User: The target is a profilin-4-like protein from Metazoa.

Target sequence: MNHLQSLLQDGLISTSHVEHAAIIRRKDSSLRASSVGFMLDPEELSCIVKFFREPTLLRSEGFHLTSTNQEYHCLRSDKNSIYARVEGGNEGGVIIVKTNTLVIIATYANNMYPSICVEAVENLADYFRDKAK

Starting minibinder sequence: QEEEIDERIKDLIRQIWELVQELIEEIAKAAKNGKNDPDTEIEIAFTLFKLRRAIKELLEIAKKKKEENQ

Predicted complex (target, then binder):
Amino acid sequence: MNHLQSLLQDGLISTSHVEHAAIIRRKDSSLRASSVGFMLDPEELSCIVKFFREPTLLRSEGFHLTSTNQEYHCLRSDKNSIYARVEGGNEGGVIIVKTNTLVIIATYANNMYPSICVEAVENLADYFRDKAK
Amino acid sequence: QEEEIDERIKDLIRQIWELVQELIEEIAKAAKNGKNDPDTEIEIAFTLFKLRRAIKELLEIAKKKKEENQ
């Protein structure tokens, strides 16, 4: 297991409030790590990275993830973070956070606590930011 | 230069004040609902982590200024 894969498992999945997670390299949209069963095709990887360059599309259109078969709409975003919820009656969501070199994406399911998922993702992003210093 | 650092401090203090006001409004909304609204829970978390980042940056700048002065 590579270092990014270990951090994803230990920092995100082990909380039990992260359903799926992945780490994407920003410069080429390549998948660097992903949890078991979370499949992101090249178009999805490119879209996720692109949300931080073209946020208007995310806010007006939302997006779909094949692995969860869910549509998400953005609730809040800034230059570093995108927090979105599943459309409809499901209480799941997705948290996307970027650093200088990486994008972290994590979903949480209907029975998971969003705050724990958010904390785990934001802490991992801060870990990467601190190491880059 | 030193003027850019001082302007960044001013901008961060303004950001922090605005985020605190936003957080108060979001908490007041949550208190009125009497239960965890999924949308409000996410909005509070976003504002909190944005506030955390702003405070962290402010403390880092203040530490650097203190080290340069003494």

Expert: Every structure and binding outcome here is a computed prediction, and none is measured.

User: The first mutant changes the binder's glutamate 43 to aspartate and phenylalanine 46 to tryptophan. Is its predicted binding stronger or weaker?

Expert: Weaker, so the starting design stays. On the binder's second helix, Asp43 keeps the contact with target Arg76 and adds a salt bridge, while Trp46 covers the same patch as Phe46. Farther along, binder Arg53 replaces Arg52 as the partner of target Asp126, and Lys56 loses its salt bridge to target Asp130. The larger ring may nudge the helix, but neither mutation is isolated.

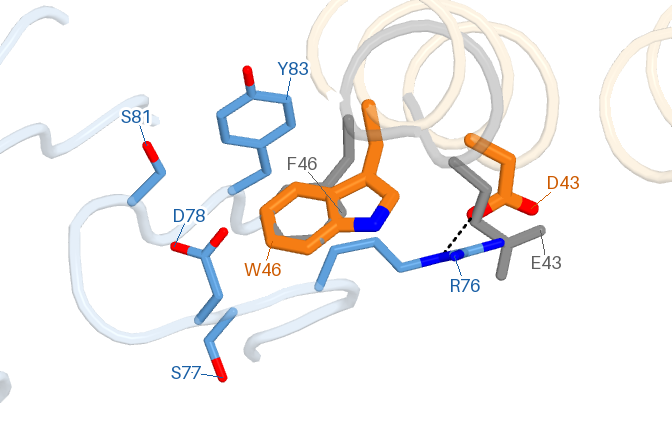
Glutamate 43 to aspartate and phenylalanine 46 to tryptophan near target Arg76 and Tyr83, with old side chains gray, new ones orange and target residues blue. These views use one predicted model apiece and draw its polar contacts as dashes; only those that persist from model to model count as bonds in the text.

User: With proline 38 to leucine and phenylalanine 49 to leucine, is predicted binding better, worse or the same?

Expert: Far worse, and both are dropped. Binder Pro38 rests against target Arg85 and Glu91, and Phe49 against target Val118, Glu119 and Glu122. The mutant cannot be placed reliably on the target, so there are no new contacts to explain the loss.

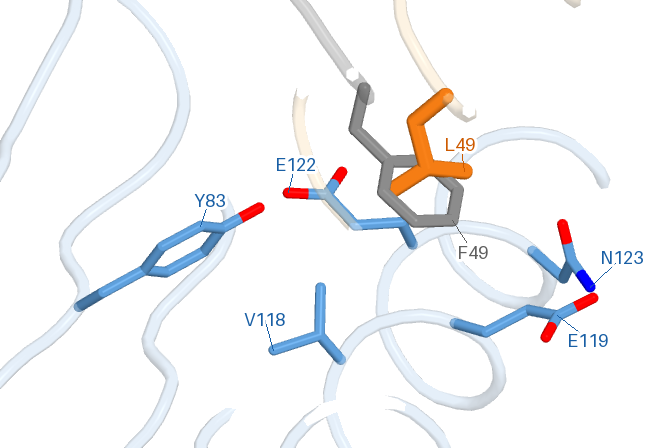
Phenylalanine 49 to leucine, with target Val118, Glu119 and Glu122.

User: Good or bad for predicted binding: asparagine 36 to tyrosine with isoleucine 42 to leucine?

Expert: Good, and this becomes the best design so far. Binder position 36, in a loop, has no lasting target contact before or after. On the second helix, Leu42 keeps isoleucine's contacts with target Leu75, Tyr83 and Tyr108, and trades Pro114 for Arg85. Leucine branches farther from the backbone and may fit this largely hydrophobic pocket better, though the credit belongs to the pair.

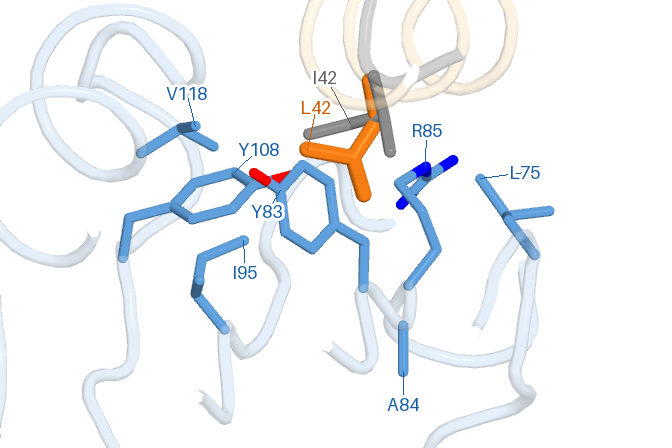
Isoleucine 42 to leucine among target Leu75, Tyr83, Arg85 and Tyr108.

User: Is binding predicted to be stronger or weaker with glutamate 43 to aspartate and phenylalanine 49 to valine?

Expert: Weaker, so neither is kept. Asp43 again adds a salt bridge to target Arg76. Val49 touches target Glu122 but no longer reaches Val118 or Glu119, and binder Phe46 loses target Ser81. Valine is small and a poor helix former, which could matter, but the aspartate may share the blame.

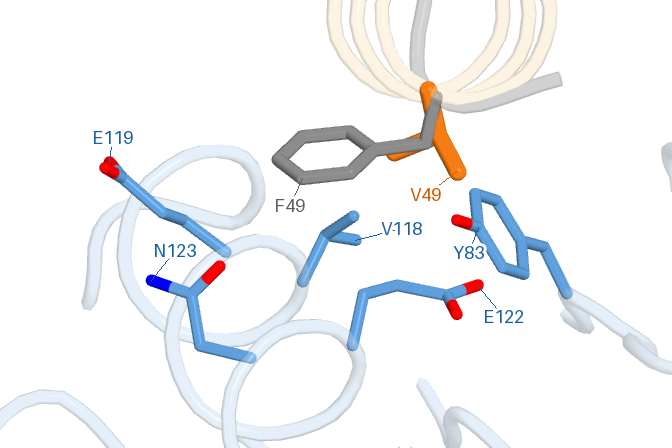
Phenylalanine 49 to valine beside target Val118, Glu119 and Glu122.

User: Is alanine 45 to leucine predicted to bind better, worse or the same as the best design so far?

Expert: Better, and it is carried forward with Tyr36 and Leu42. Ala45, on the binder's second helix, touches only target Val118, whereas Leu45 also reaches Pro114 and Ser115. The longer nonpolar side chain probably fills spare room against this target helix and buries more surface.

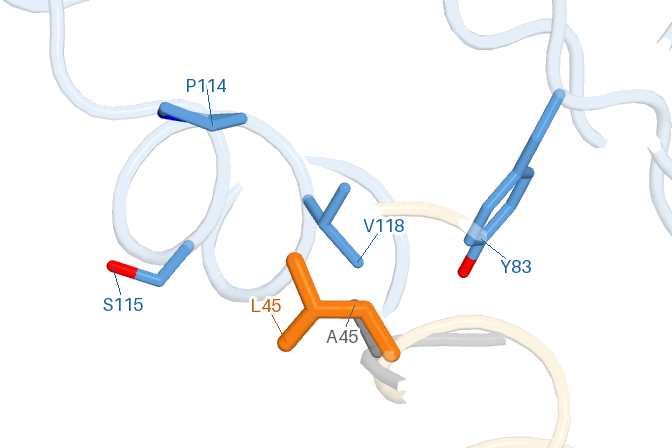
Alanine 45 to leucine, with target Pro114, Ser115 and Val118.

User: Is glutamate 43 to asparagine good or bad for modelled binding?

Expert: Neither, so Glu43 stays. Asn43 lies against target Arg76 as the glutamate does, which suggests that this binder position does not need a negative charge.

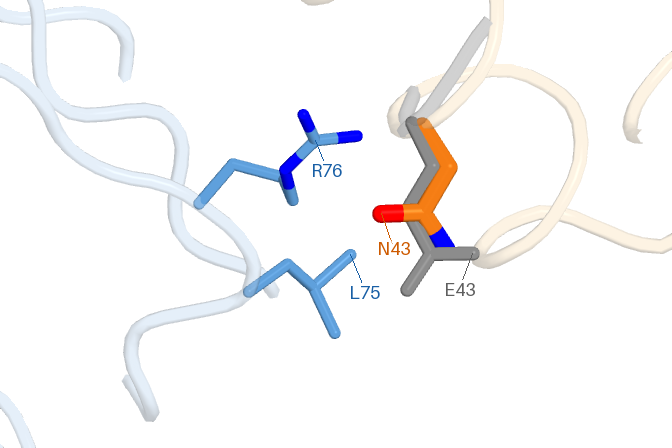
Glutamate 43 to asparagine beside target Leu75 and Arg76.

User: Stronger or weaker in the prediction: glutamate 26 to glutamine with leucine 42 to aspartate?

Expert: Weaker, and both are discarded. On the binder's first helix, Gln26 loses the salt bridge to target Arg76. Asp42 pairs with target Arg85 but gives up the packing against Leu75, Tyr83 and Tyr108. The binder shifts: its Asp39 gains target His73 and its Phe46 gains target Ile95, while its Glu41, Glu43 and Leu45 lose target Pro114, Arg76 and Val118, respectively. A charge probably suits the hydrophobic pocket poorly, though the lost salt bridge may also count.

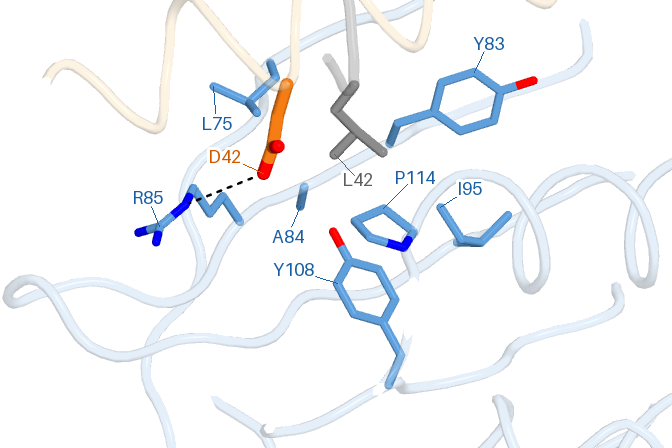
Leucine 42 to aspartate among target Leu75, Tyr83, Arg85 and Tyr108.

User: Does glutamate 43 to phenylalanine with lysine 56 to glutamate make expected binding better, worse or the same?

Expert: Worse, so neither is adopted. Phe43 adds target Leu75 to its contact with Arg76. On the same binder helix, Glu56 loses lysine's salt bridge to target Asp130 and sits near the like charge of Asp126. Binder Leu42, Leu45 and Arg53 also lose target Tyr108, Val118 and Asn80, respectively. Charge repulsion is a plausible cause, as is disturbance from the new ring.

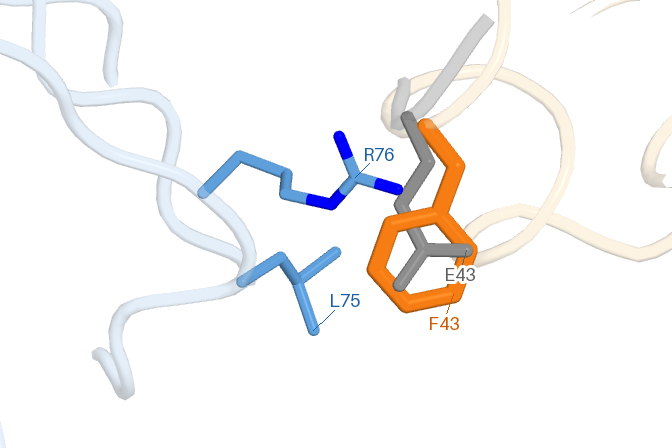
Glutamate 43 to phenylalanine beside target Leu75 and Arg76.

User: Good or bad for computed binding: glutamate 22 to aspartate?

Expert: Neither good nor bad, and Glu22 remains. The shorter Asp22, on the binder's first helix, loses the salt bridge to target Arg76. That bridge appears dispensable, perhaps because binder Glu26 pairs with the same arginine.

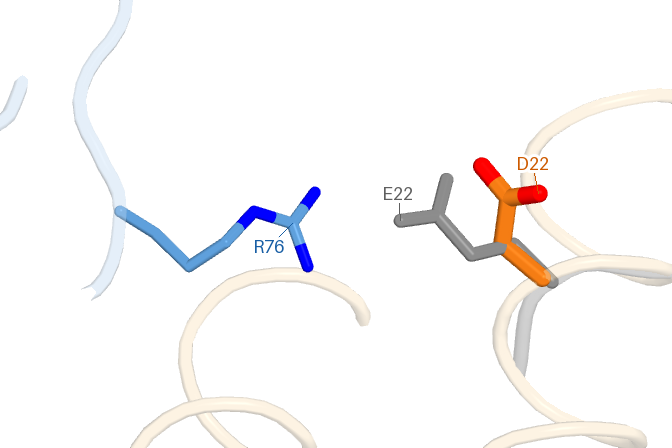
Glutamate 22 to aspartate, with target Arg76.

User: Pick the word for predicted binding after phenylalanine 49 to asparagine: stronger or weaker?

Expert: Neither; it is about equal, and Phe49 stays. Asn49 loses target Val118 and Glu119 but still touches Glu122 and now hydrogen bonds to it. Binder Arg52 loses its hydrogen bond to target Asn123, and binder Arg53 leaves target Asp78 and Asn80 while gaining Arg129. The new hydrogen bond may offset the lost packing, something valine's side chain cannot do.

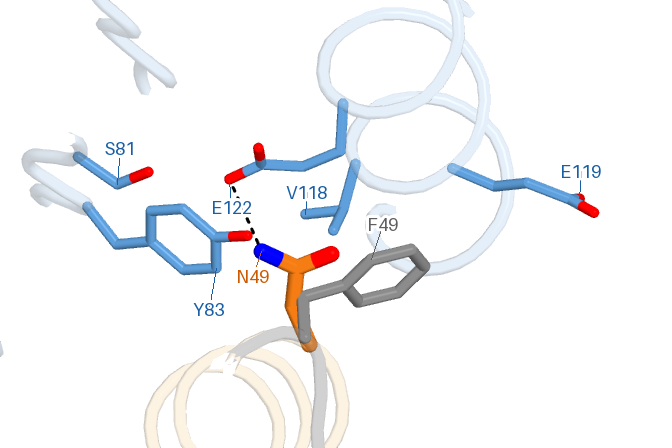
Phenylalanine 49 to asparagine near target Val118, Glu119 and Glu122.

User: Is the mutant with glutamine 15 to glutamate and glutamate 43 to asparagine predicted to bind better, worse or the same?

Expert: The same, so it is set aside. Position 15, on the binder's first helix, has no stable target contact in either form, and Asn43 again keeps the contact with target Arg76. Binder Leu42 loses touch with target Tyr108 at no evident cost.

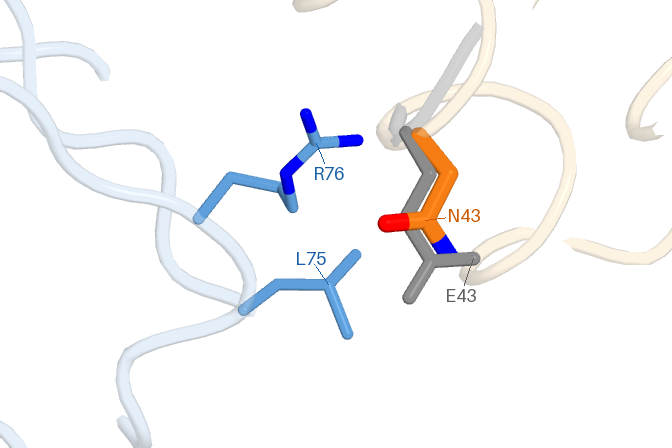
Glutamate 43 to asparagine, with target Leu75 and Arg76.

User: Are glutamine 1 to asparagine and isoleucine 5 to leucine good or bad for predicted binding?

Expert: Neither, and they are not kept. These positions lie at the binder's amino terminus and early in its first helix, and they do not engage the target before or after.

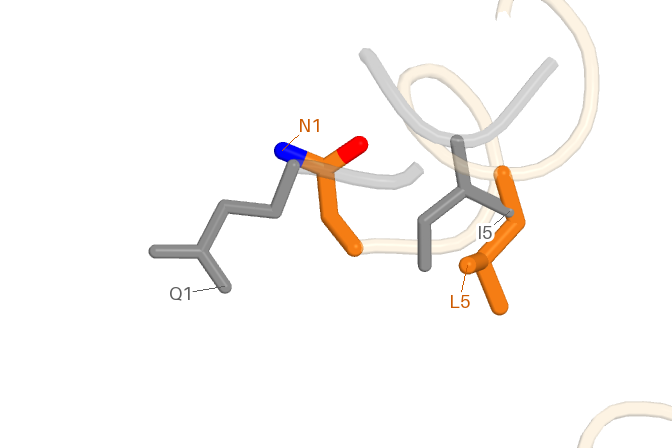
Glutamine 1 to asparagine and isoleucine 5 to leucine, with no target residue near enough to draw.

User: With leucine 42 to valine and phenylalanine 46 to alanine, is modelled binding stronger or weaker?

Expert: Weaker, so Leu42 and Phe46 stay. Val42 keeps target Leu75, Tyr83 and Arg85 but loses Tyr108. Ala46 keeps target Arg76 and Tyr83 but loses Ser77, Asp78 and Ser81, and binder Leu45 comes away from target Val118. Shrinking both side chains probably leaves the core of the interface underfilled, though their effects cannot be separated.

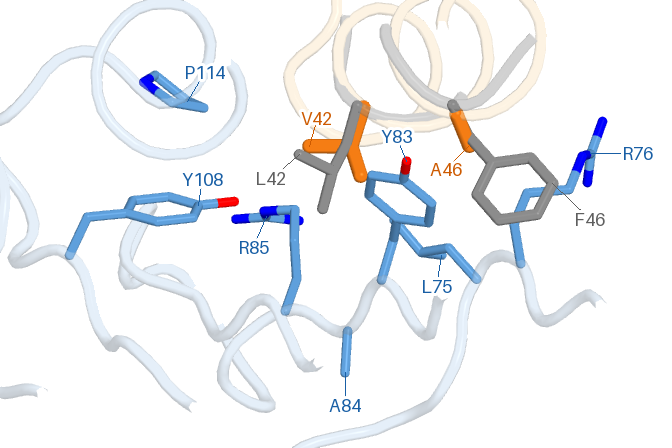
Leucine 42 to valine and phenylalanine 46 to alanine near target Leu75, Arg76, Tyr83 and Tyr108.

User: Better, worse or the same for predicted binding: aspartate 11 to lysine?

Expert: The same, and Asp11 is retained. Neither side chain makes a lasting target contact from this spot on the binder's first helix, which likely explains why reversing the charge matters so little.

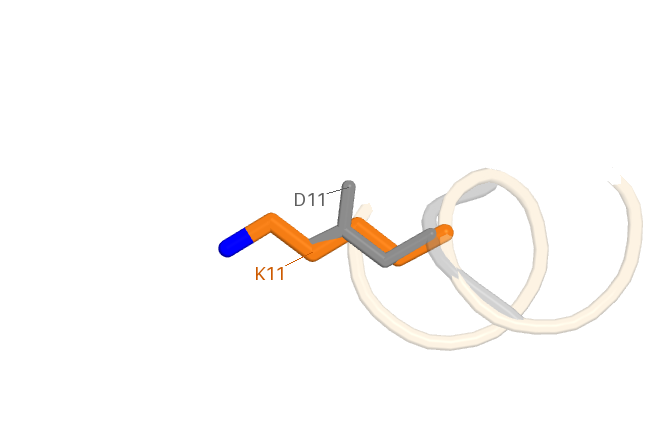
Aspartate 11 to lysine, with no target residue close enough to show.

User: Good or bad for expected binding: threonine 47 to aspartate with glutamate 68 to alanine?

Expert: Neither, so the best design so far is unchanged. Binder Thr47 hydrogen bonds to target Arg76, whereas Asp47 only grazes it despite the opposite charge. Position 68, near the end of the same helix, does not engage the target in either form. The hydrogen bond seems not to be essential.

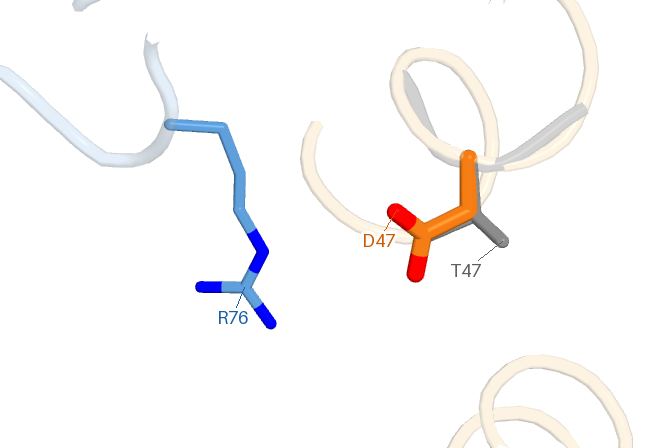
Threonine 47 to aspartate beside target Arg76.

User: Does leucine 42 to glutamine make predicted binding stronger or weaker?

Expert: Weaker, and Leu42 stays. Gln42 still touches target Leu75 and Arg85 and forms a hydrogen bond to Tyr108, but it no longer packs against Tyr83 or Tyr108. Binder Glu41 and Leu45 also lose target Pro114. As a lone mutation, this is the clearest sign that the pocket prefers nonpolar bulk to a polar bond, in keeping with the aspartate and valine mutants.

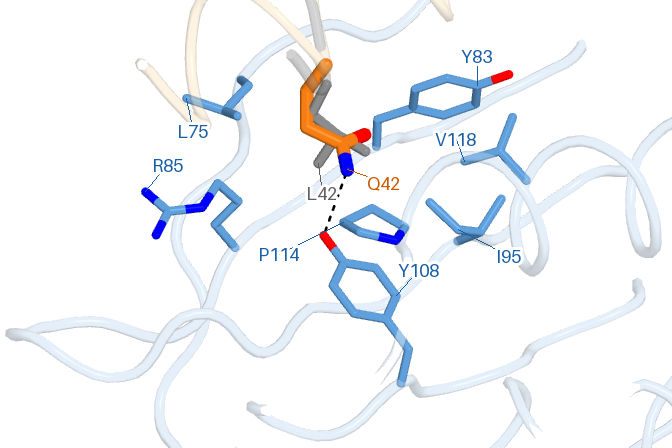
Leucine 42 to glutamine among target Leu75, Tyr83, Arg85 and Tyr108.

User: Which design is best overall?

Expert: The one that combines asparagine 36 to tyrosine, isoleucine 42 to leucine and alanine 45 to leucine. It is predicted to bind better than the starting design, and its interface is modelled with confidence.

Final sequence: QEEEIDERIKDLIRQIWELVQELIEEIAKAAKNGKYDPDTELEILFTLFKLRRAIKELLEIAKKKKEENQ

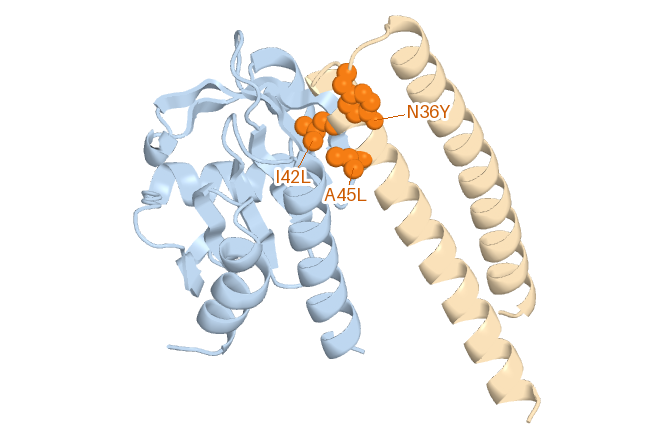
The whole final complex, with the target pale blue, the binder pale orange and the changed side chains Tyr36, Leu42 and Leu45 as orange spheres.

User: What does this target want from a binder?

Expert: The predictions favor a helix with a well-filled hydrophobic core at binder positions 42, 45 and 46. Leucine at 42 suits the pocket of target Leu75, Tyr83, Arg85 and Tyr108. Leucine at 45, against target Pro114, Ser115 and Val118, is the only gain traced to a single mutation. Phenylalanine is the safest choice at 46, over target Arg76 to Tyr83, although tryptophan and alanine appear only alongside other mutations. Binder position 49 accepts either phenylalanine or an asparagine that hydrogen bonds to target Glu122.

Around that core, the favored design matches charges. Binder Lys50, Arg52, Arg53 and Lys56 face target Asp78, Glu122, Asp126 and Asp130, while binder Glu22, Glu26 and Asp39 meet target Arg76 and Arg85. The rim near target Arg76 tolerates Asp22, Asn43 or Asp47 in the binder, and the mutations at binder positions 1, 5, 11, 15 and 68 bring no predicted gain.

The predictions argue most directly against a polar side chain at binder position 42. With less certainty, because the mutations come in pairs, they also disfavor shrinking 42 and 46 together, placing an acid at 56, putting aspartate or phenylalanine at 43, using valine at 49, and replacing both Pro38 and Phe49 with leucine.